# Minibinder design against a Streptomycetaceae phosphopantetheine-binding protein

Target sequence: MDRITERILTILQDKFSLDGELTATTAFSDLDLDSLVLLELSVILEREFGARVPEDEMAEAGSVAGLAALISARTAAV

Starting binder: SEEEREEEIVRRLRKFFKQLRKEGLSIEEAIRRAYERLERIREQYGPDEAFYQEIYDAIIKHIEREYER

Here is the predicted structure of the unmutated complex.
Amino acid sequence: MDRITERILTILQDKFSLDGELTATTAFSDLDLDSLVLLELSVILEREFGARVPEDEMAEAGSVAGLAALISARTAAV
Amino acid sequence: SEEEREEEIVRRLRKFFKQLRKEGLSIEEAIRRAYERLERIREQYGPDEAFYQEIYDAIIKHIEREYER
Repeated sequence: MDRITERILTILQDKFSLDGELTATTAFSDLDLDSLVLLELSVILEREFGARVPEDEMAEAGSVAGLAALISARTAAV
Repeated sequence: SEEEREEEIVRRLRKFFKQLRKEGLSIEEAIRRAYERLERIREQYGPDEAFYQEIYDAIIKHIEREYER
């Protein structure tokens, strides 16, 4: 499991108390994430990885693995 | 840092909304209270027009989710 994926899972589990059935492939829609949670996540990830991913792009990514791939692609483009 | 400031702002808003739910407000009152709180935050932390627009959008979606199921 890559480092970005692992970090996103840790953030969701630690800061947002999503500890049950959370995996890298769990659909975000199954988690019923609130818009404020997603906004805070976007700010945290921008601080840590330098890539800002808006809430609608997170929804399109669909899962933690999808979000990690999106961040990786944006940081590699630098 | 700016990112730390933005993170703190959202964290304060989430805490505010958790407390607001306990008060049993109507959707209109919840929106008004949320906007008043955000105005105080804007005064304290300064301009960040693009970020505050994201916050406004997220607040509306949050309230719609909580009240419109």

The binding outcomes here rest on predicted structures, so both are computed rather than measured.

## Helices 1 and 3 around the target's Leu39 and Val43

For binding to the target, p.Glu6Met is predicted to be strongly detrimental. In the starting binder, which serves as the template, Glu6 of helix 1 rests on the target's Val43 and forms a salt bridge with its Arg52, close to its Glu46. The variant cannot be docked with confidence. Methionine could suit the valine, but the charged surroundings may call for a polar tip.

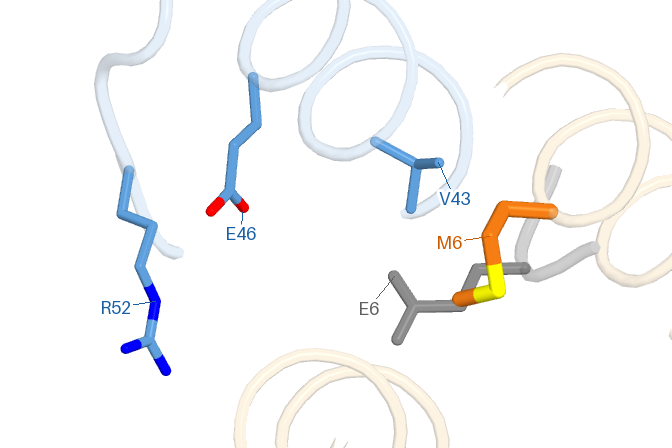
p.Glu6Met near target Val43, Glu46 and Arg52, with the old side chain in gray, the new one in orange and target residues in blue. Only one of the repeated predictions is pictured each time, with dashes for its possible hydrogen bonds; only those that persist from model to model count as bonds in the text.

The p.Val10Asn + p.Glu54Val variant's predicted engagement with the target fades sharply. Val10 of helix 1 lies against target Leu39 and Glu40, while Glu54 of helix 3 touches Leu39 and pairs with target Arg52. No reliable complex emerges. The step makes a hydrophobic contact polar and removes a salt bridge, and either change could be responsible.

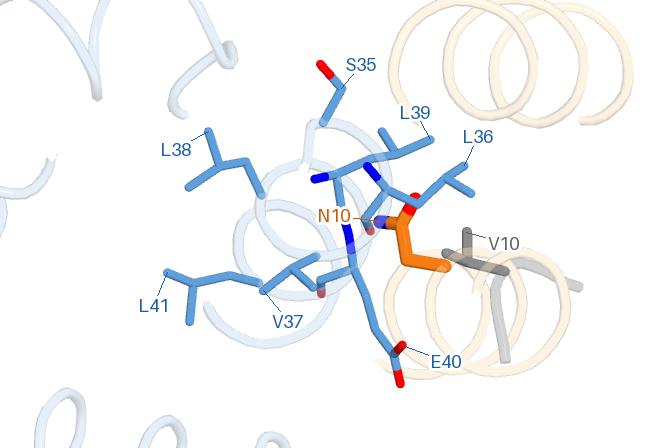
p.Val10Asn, overlaid on the template's pose, with target residues Ser35 through Leu41.

If p.Glu54Phe is introduced into the binder, binding is expected to weaken greatly. Phenylalanine might cover target Leu39, but it cannot reproduce the glutamate's pairing with Arg52, and the binder's placement becomes uncertain. A rigid, uncharged ring seems a poor match for this partly polar site.

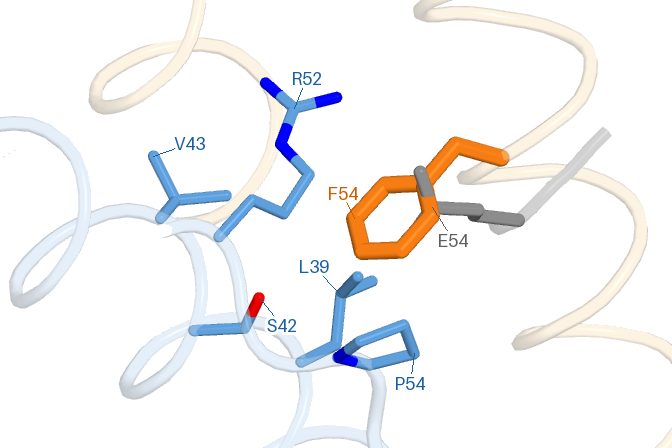
p.Glu54Phe with target Leu39, Ser42, Val43, Arg52 and Pro54.

For modelled binding, p.Glu6Leu is highly detrimental. As with methionine, the polar group between target Glu46 and Arg52 disappears and no dependable pose is found. The two results suggest that being next to target Val43 is not enough to make this a hydrophobic position.

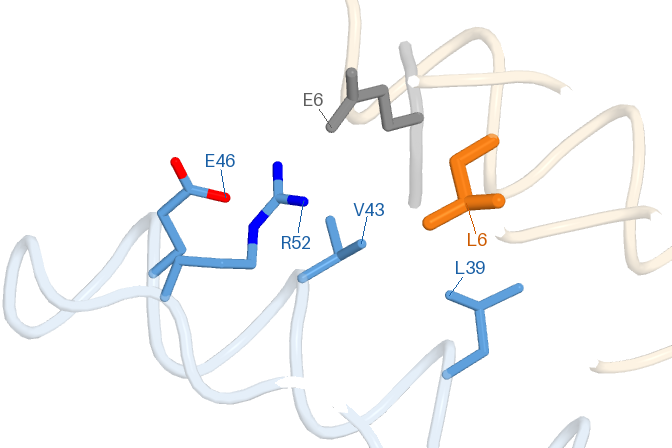
p.Glu6Leu with target Leu39, Val43, Glu46 and Arg52.

The p.Glu3Arg + p.Ala58Gly variant's computed engagement falls steeply. Glu3, early in helix 1, lies along target Arg47 near Glu46, and Ala58 of helix 3 sits against target Ser35 and Leu36. The variant has no well-defined docking. Arginine may be repelled by Arg47, while glycine removes a methyl contact and can loosen a helix, but their effects cannot be separated.

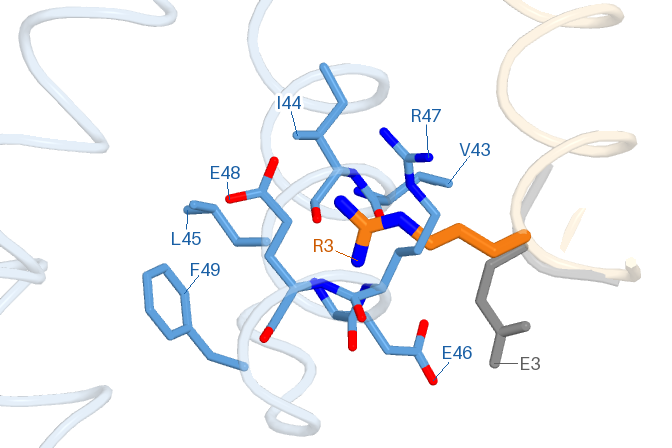
p.Glu3Arg, overlaid on the template's pose, with target residues Val43 through Phe49.

Introducing p.Phe51Gln is predicted to weaken binding severely. The Phe51 ring, on helix 3, covers target Leu39 and Val43, and with glutamine in its place the complex is no longer modelled convincingly. An amide probably shields these nonpolar residues poorly, and the ring may also support the binder's fold.

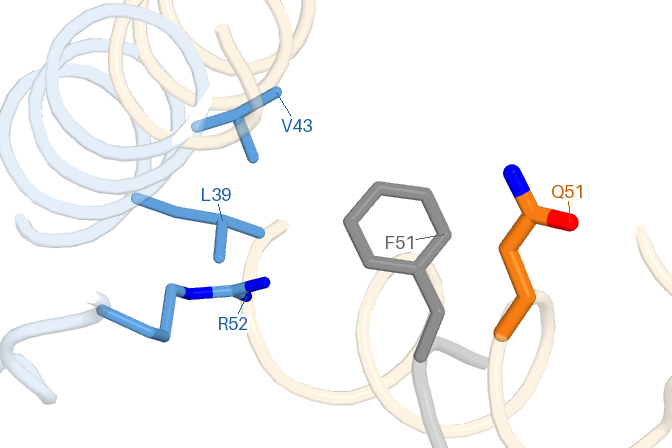
p.Phe51Gln, overlaid on the template's pose, with target Leu39, Val43 and Arg52.

For binding, p.Ala58Leu is predicted to be very detrimental. Alanine fits closely against target Ser35 and Leu36, whereas the leucine variant finds no trustworthy pose. The likely cause is crowding that holds helix 3 away from the target. None of the mutations so far is kept.

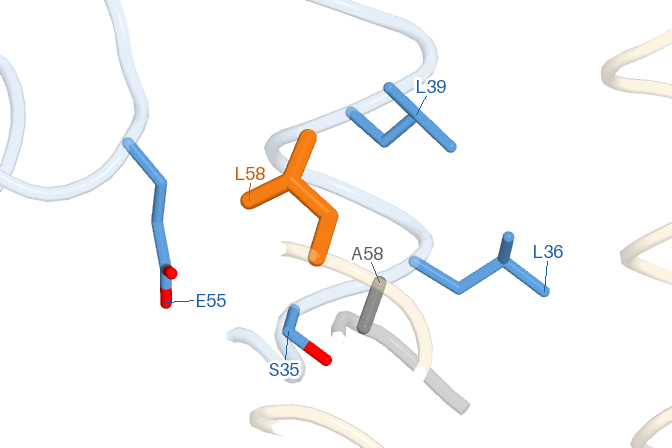
p.Ala58Leu with target Ser35, Leu36, Leu39 and Glu55.

## Helix 3, from the target's acidic loop to Leu39

The p.Arg65Lys variant's predicted engagement remains about steady. Arg65 forms salt bridges with target Asp32 and Asp34 and hydrogen-bonds to the Asp32 backbone. Lysine keeps both links to Asp32 and gives up Asp34, but adds a hydrogen bond to the backbone of target Leu33. Either positive side chain appears to serve this loop, and the template retains arginine.

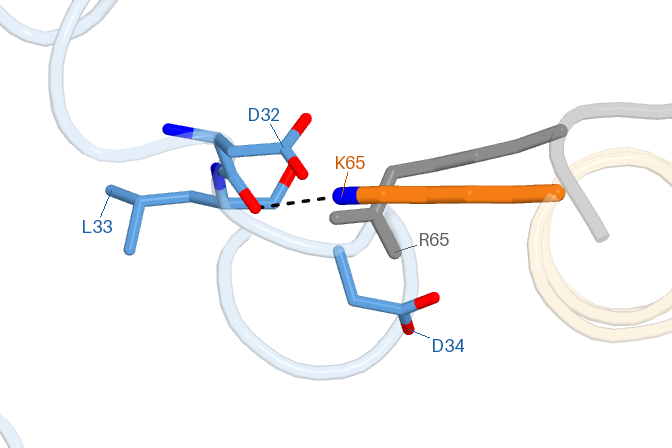
p.Arg65Lys with target Asp32, Leu33 and Asp34.

If p.Glu54Arg is introduced, binding is expected to improve. Arginine keeps the contact with target Leu39, hydrogen-bonds to target Ser42, and trades the Arg52 salt bridge for one with target Glu55. Elsewhere, binder His62 gains a backbone hydrogen bond with target Ser35, while binder Glu6 loses its bridge to Arg52 and Phe51 leaves Leu39. Arginine's reach to new polar partners apparently outweighs those losses and the nearby positive charge of Arg52. This variant becomes the template.

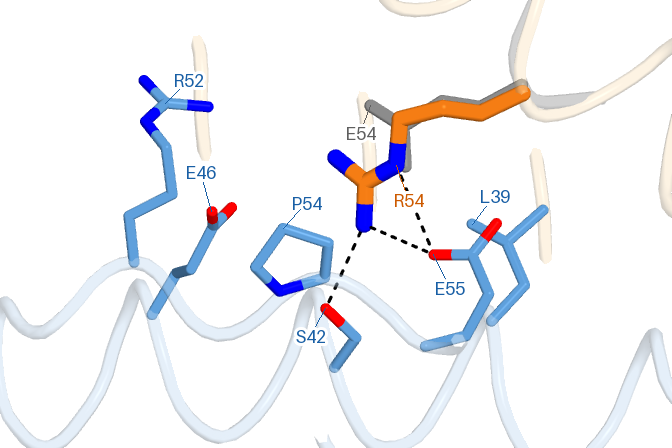
p.Glu54Arg with target Leu39, Ser42, Glu46, Arg52, Pro54 and Glu55.

For binding, p.Ile55Leu is predicted to be beneficial. Isoleucine only grazes target Leu39, but leucine settles against it, and binder Phe51 regains its contact there too. Moving the branch point away from the backbone probably improves the fit, and leucine also favors helices. The mutation joins the template.

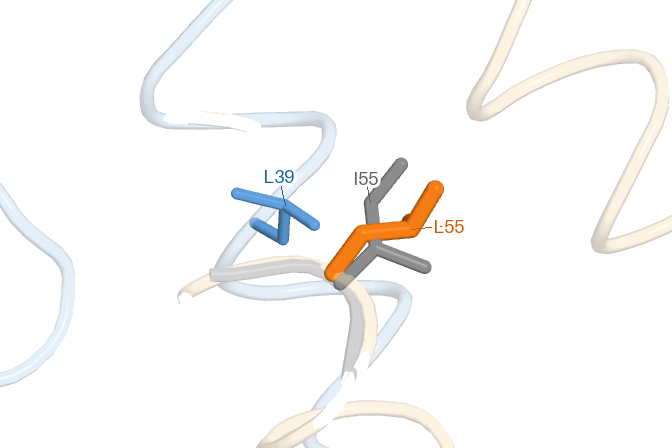
p.Ile55Leu with target Leu39.

## Helix 1 and its edges

The p.Leu13Gly variant's modelled engagement drops sharply. Leu13 only brushes target Leu36, so the lost contact hardly explains why the variant cannot be placed reliably. More plausibly, a glycine in the middle of helix 1 destabilizes the helix that presents binder Val10, Arg14 and Phe17.

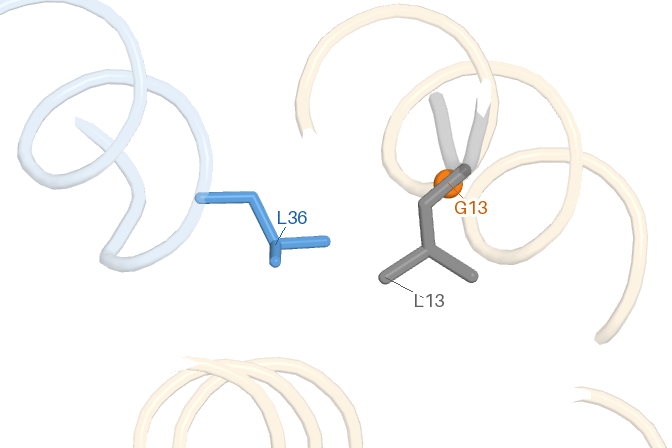
p.Leu13Gly with target Leu36.

With p.Glu6Gln introduced, binding is expected to stay about the same. Glutamine still touches target Val43 and removes the like-charge pairing with target Glu46. Binder Lys61 gains a salt bridge to target Asp56, while binder Glu3, Glu4 and Arg65 each lose a packing contact. A polar side chain of this length seems sufficient without a charge, at least now that the bridge to target Arg52 is already gone. The template keeps Glu6.

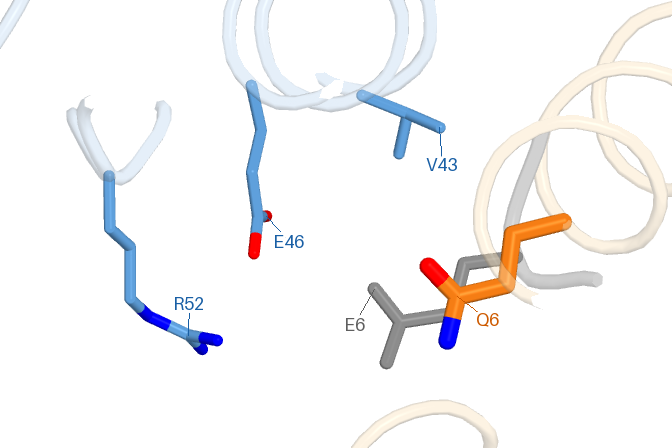
p.Glu6Gln with target Val43, Glu46 and Arg52.

For computed binding, p.Glu4Asp + p.Glu8Ala is beneficial. Glu4 merely leans on target Arg47, whereas the shorter aspartate also forms a salt bridge with it. Position 8 has no lasting target contact before or after, and binder Glu3 and Phe51 lose touch with target Glu46 and Leu39, respectively. The new bridge is a plausible contributor, but alanine could also help by stabilizing the helix or thinning its negative charge. Both mutations enter the template.

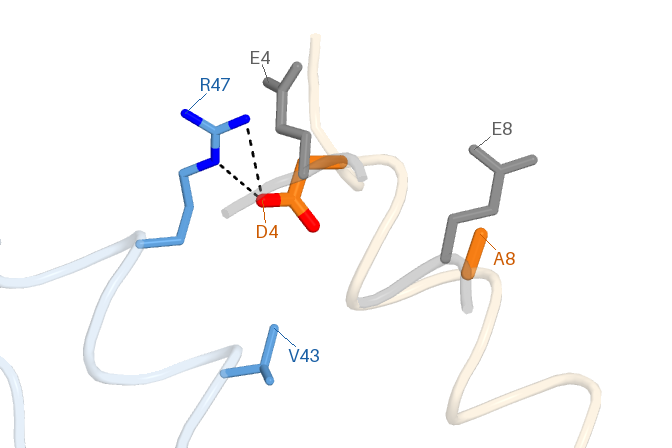
p.Glu4Asp + p.Glu8Ala with target Val43 and Arg47.

## The polar contacts of helix 3

The p.Arg54Tyr + p.Arg65Met variant's predicted engagement fades greatly. In this template, Arg54 bridges to both Glu46 and Glu55 of the target. Tyrosine keeps the Leu39 contact and Ser42 hydrogen bond and lies against target Arg52 and Pro54, but it makes neither bridge. Methionine at 65 lets go of the acidic loop altogether, and binder Ala58 and Lys61 separate from target Ser35. Extra packing seems not to replace the charged anchors, though the cost of each mutation is unknown. The template stands.

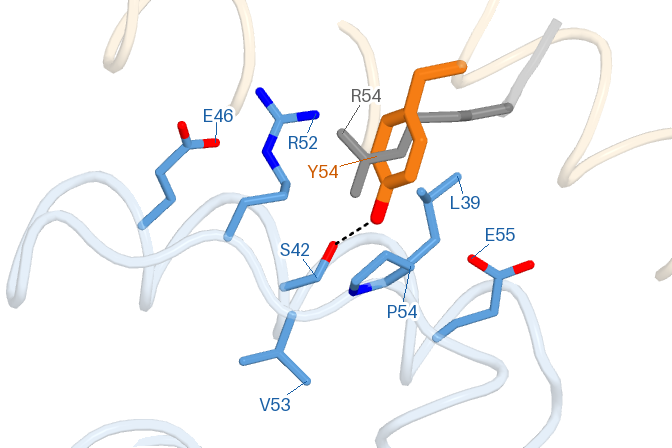
p.Arg54Tyr with target Leu39, Ser42, Glu46 and Arg52 through Glu55.

If p.His62Val + p.Arg65Lys is introduced, binding is expected to weaken greatly. His62 hydrogen-bonds to target Asp34 and makes a backbone hydrogen bond with target Ser35. Valine touches these residues and Leu36 but forms neither bond, and lysine retains only a salt bridge to target Asp32. Binder Arg14 and Phe17 also lose contact with target Val37 and Leu36, respectively. Because p.Arg65Lys alone is neutral on an earlier template, the histidine's loss is the likelier cause, although the two may interact. Neither is kept.

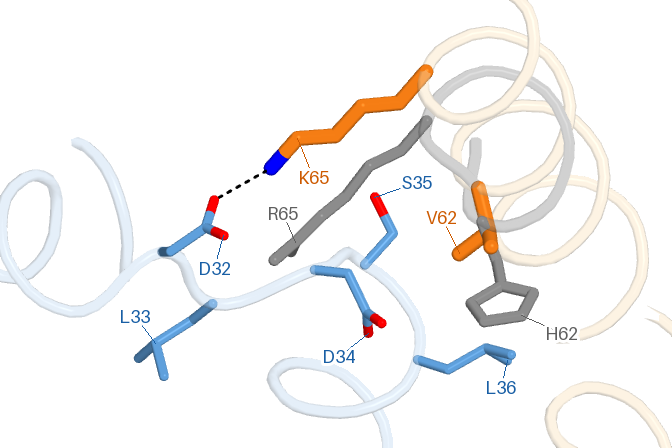
p.His62Val + p.Arg65Lys with target residues Asp32 through Leu36.

## The start of helix 1 and the target's Arg47

For binding, p.Asp4Gln + p.Glu6Thr is predicted to be strongly detrimental. Gln4 loses the aspartate's hold on target Arg47, while Thr6 still reaches target Val43. Binder Glu3 takes up a bridge to Arg47 and Arg14 gains one to target Asp34, but binder Glu7, Val10 and Arg14 lose packing against target Ile44, Leu39 and Phe16, respectively. Helix 1 appears to shift, whether from the lost charge at 4, threonine's poor fit in helices, or both. The template is unchanged.

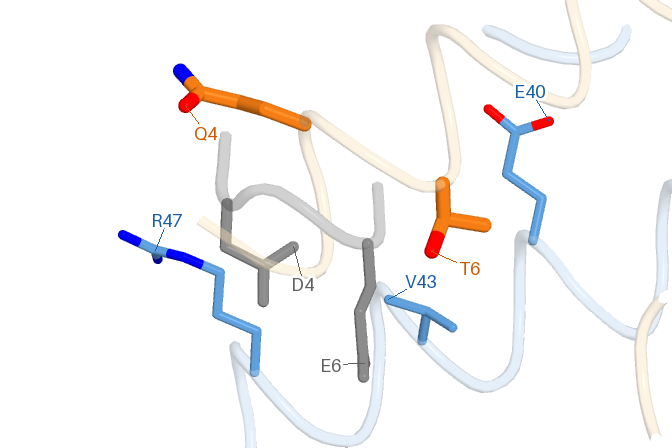
p.Asp4Gln + p.Glu6Thr with target Glu40, Val43 and Arg47.

The p.Glu3Leu + p.Leu13Gln variant's predicted engagement intensifies. Glu3 has no stable contact in this template, whereas leucine nestles against target Val43, Glu46 and Arg47, whose carbon chains offer nonpolar surface. Neither leucine nor glutamine at 13 holds a steady target contact, and glutamine suits a helix far better than glycine does. Binder Val10 and Ala58 gain contact with target Leu36, and Phe51 returns to Leu39. The new packing at 3 is the most visible explanation, but neither mutation is tested alone. Both are carried forward.

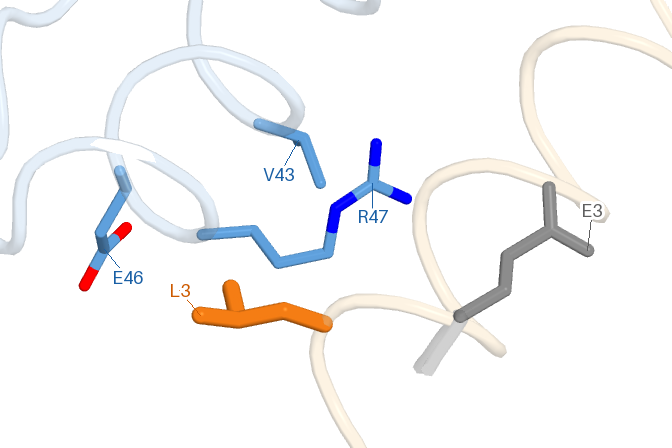
p.Glu3Leu with target Val43, Glu46 and Arg47, the earlier binder overlaid on the variant's pose.

## What the target wants across the interface

The best design carries p.Glu3Leu + p.Glu4Asp + p.Glu8Ala + p.Leu13Gln + p.Glu54Arg + p.Ile55Leu. Its interface is modelled with confidence, and its predicted binding is far better than that of the starting binder.

Final binder: SELDREEAIVRRQRKFFKQLRKEGLSIEEAIRRAYERLERIREQYGPDEAFYQRLYDAIIKHIEREYER

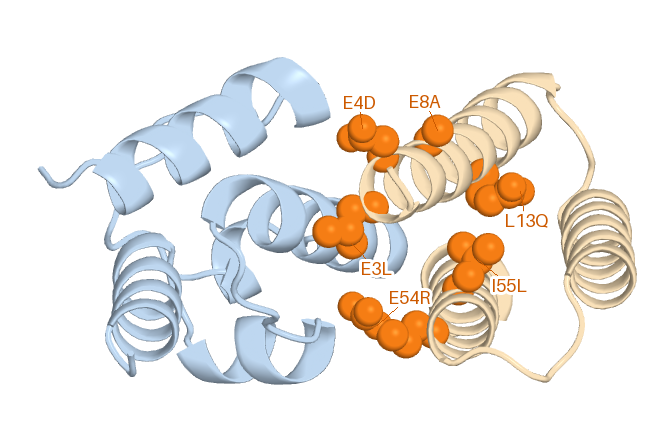
The whole final complex, with the target in pale blue, the binder in pale orange and side chains that differ from the start as orange spheres.

The predictions favor a close nonpolar fit over target Leu36 and Leu39, supplied by binder Val10, Phe17, Phe51, Leu55 and a small Ala58. Leu3 extends this cover to target Val43.

Around that center, they favor polar side chains matched to nearby partners. Binder Asp4 and Glu7 pair with target Arg47, Glu7 also with target Lys15, and binder Arg14 with target Glu40, although positions 7, 14 and 17 are never varied. Position 54 does best with a long, positive arginine reaching target Ser42 and Glu55. The target's Asp32 and Asp34 loop suits a hydrogen-bonding histidine at 62 and arginine or lysine at 65.

The models disfavor methionine or leucine at 6, phenylalanine at 54, glutamine at 51, a bulky leucine at 58 and glycine at 13. Combinations that strip the charges or hydrogen bonds from 4, 54, 62 or 65 also fare poorly, even when the replacements still touch the target.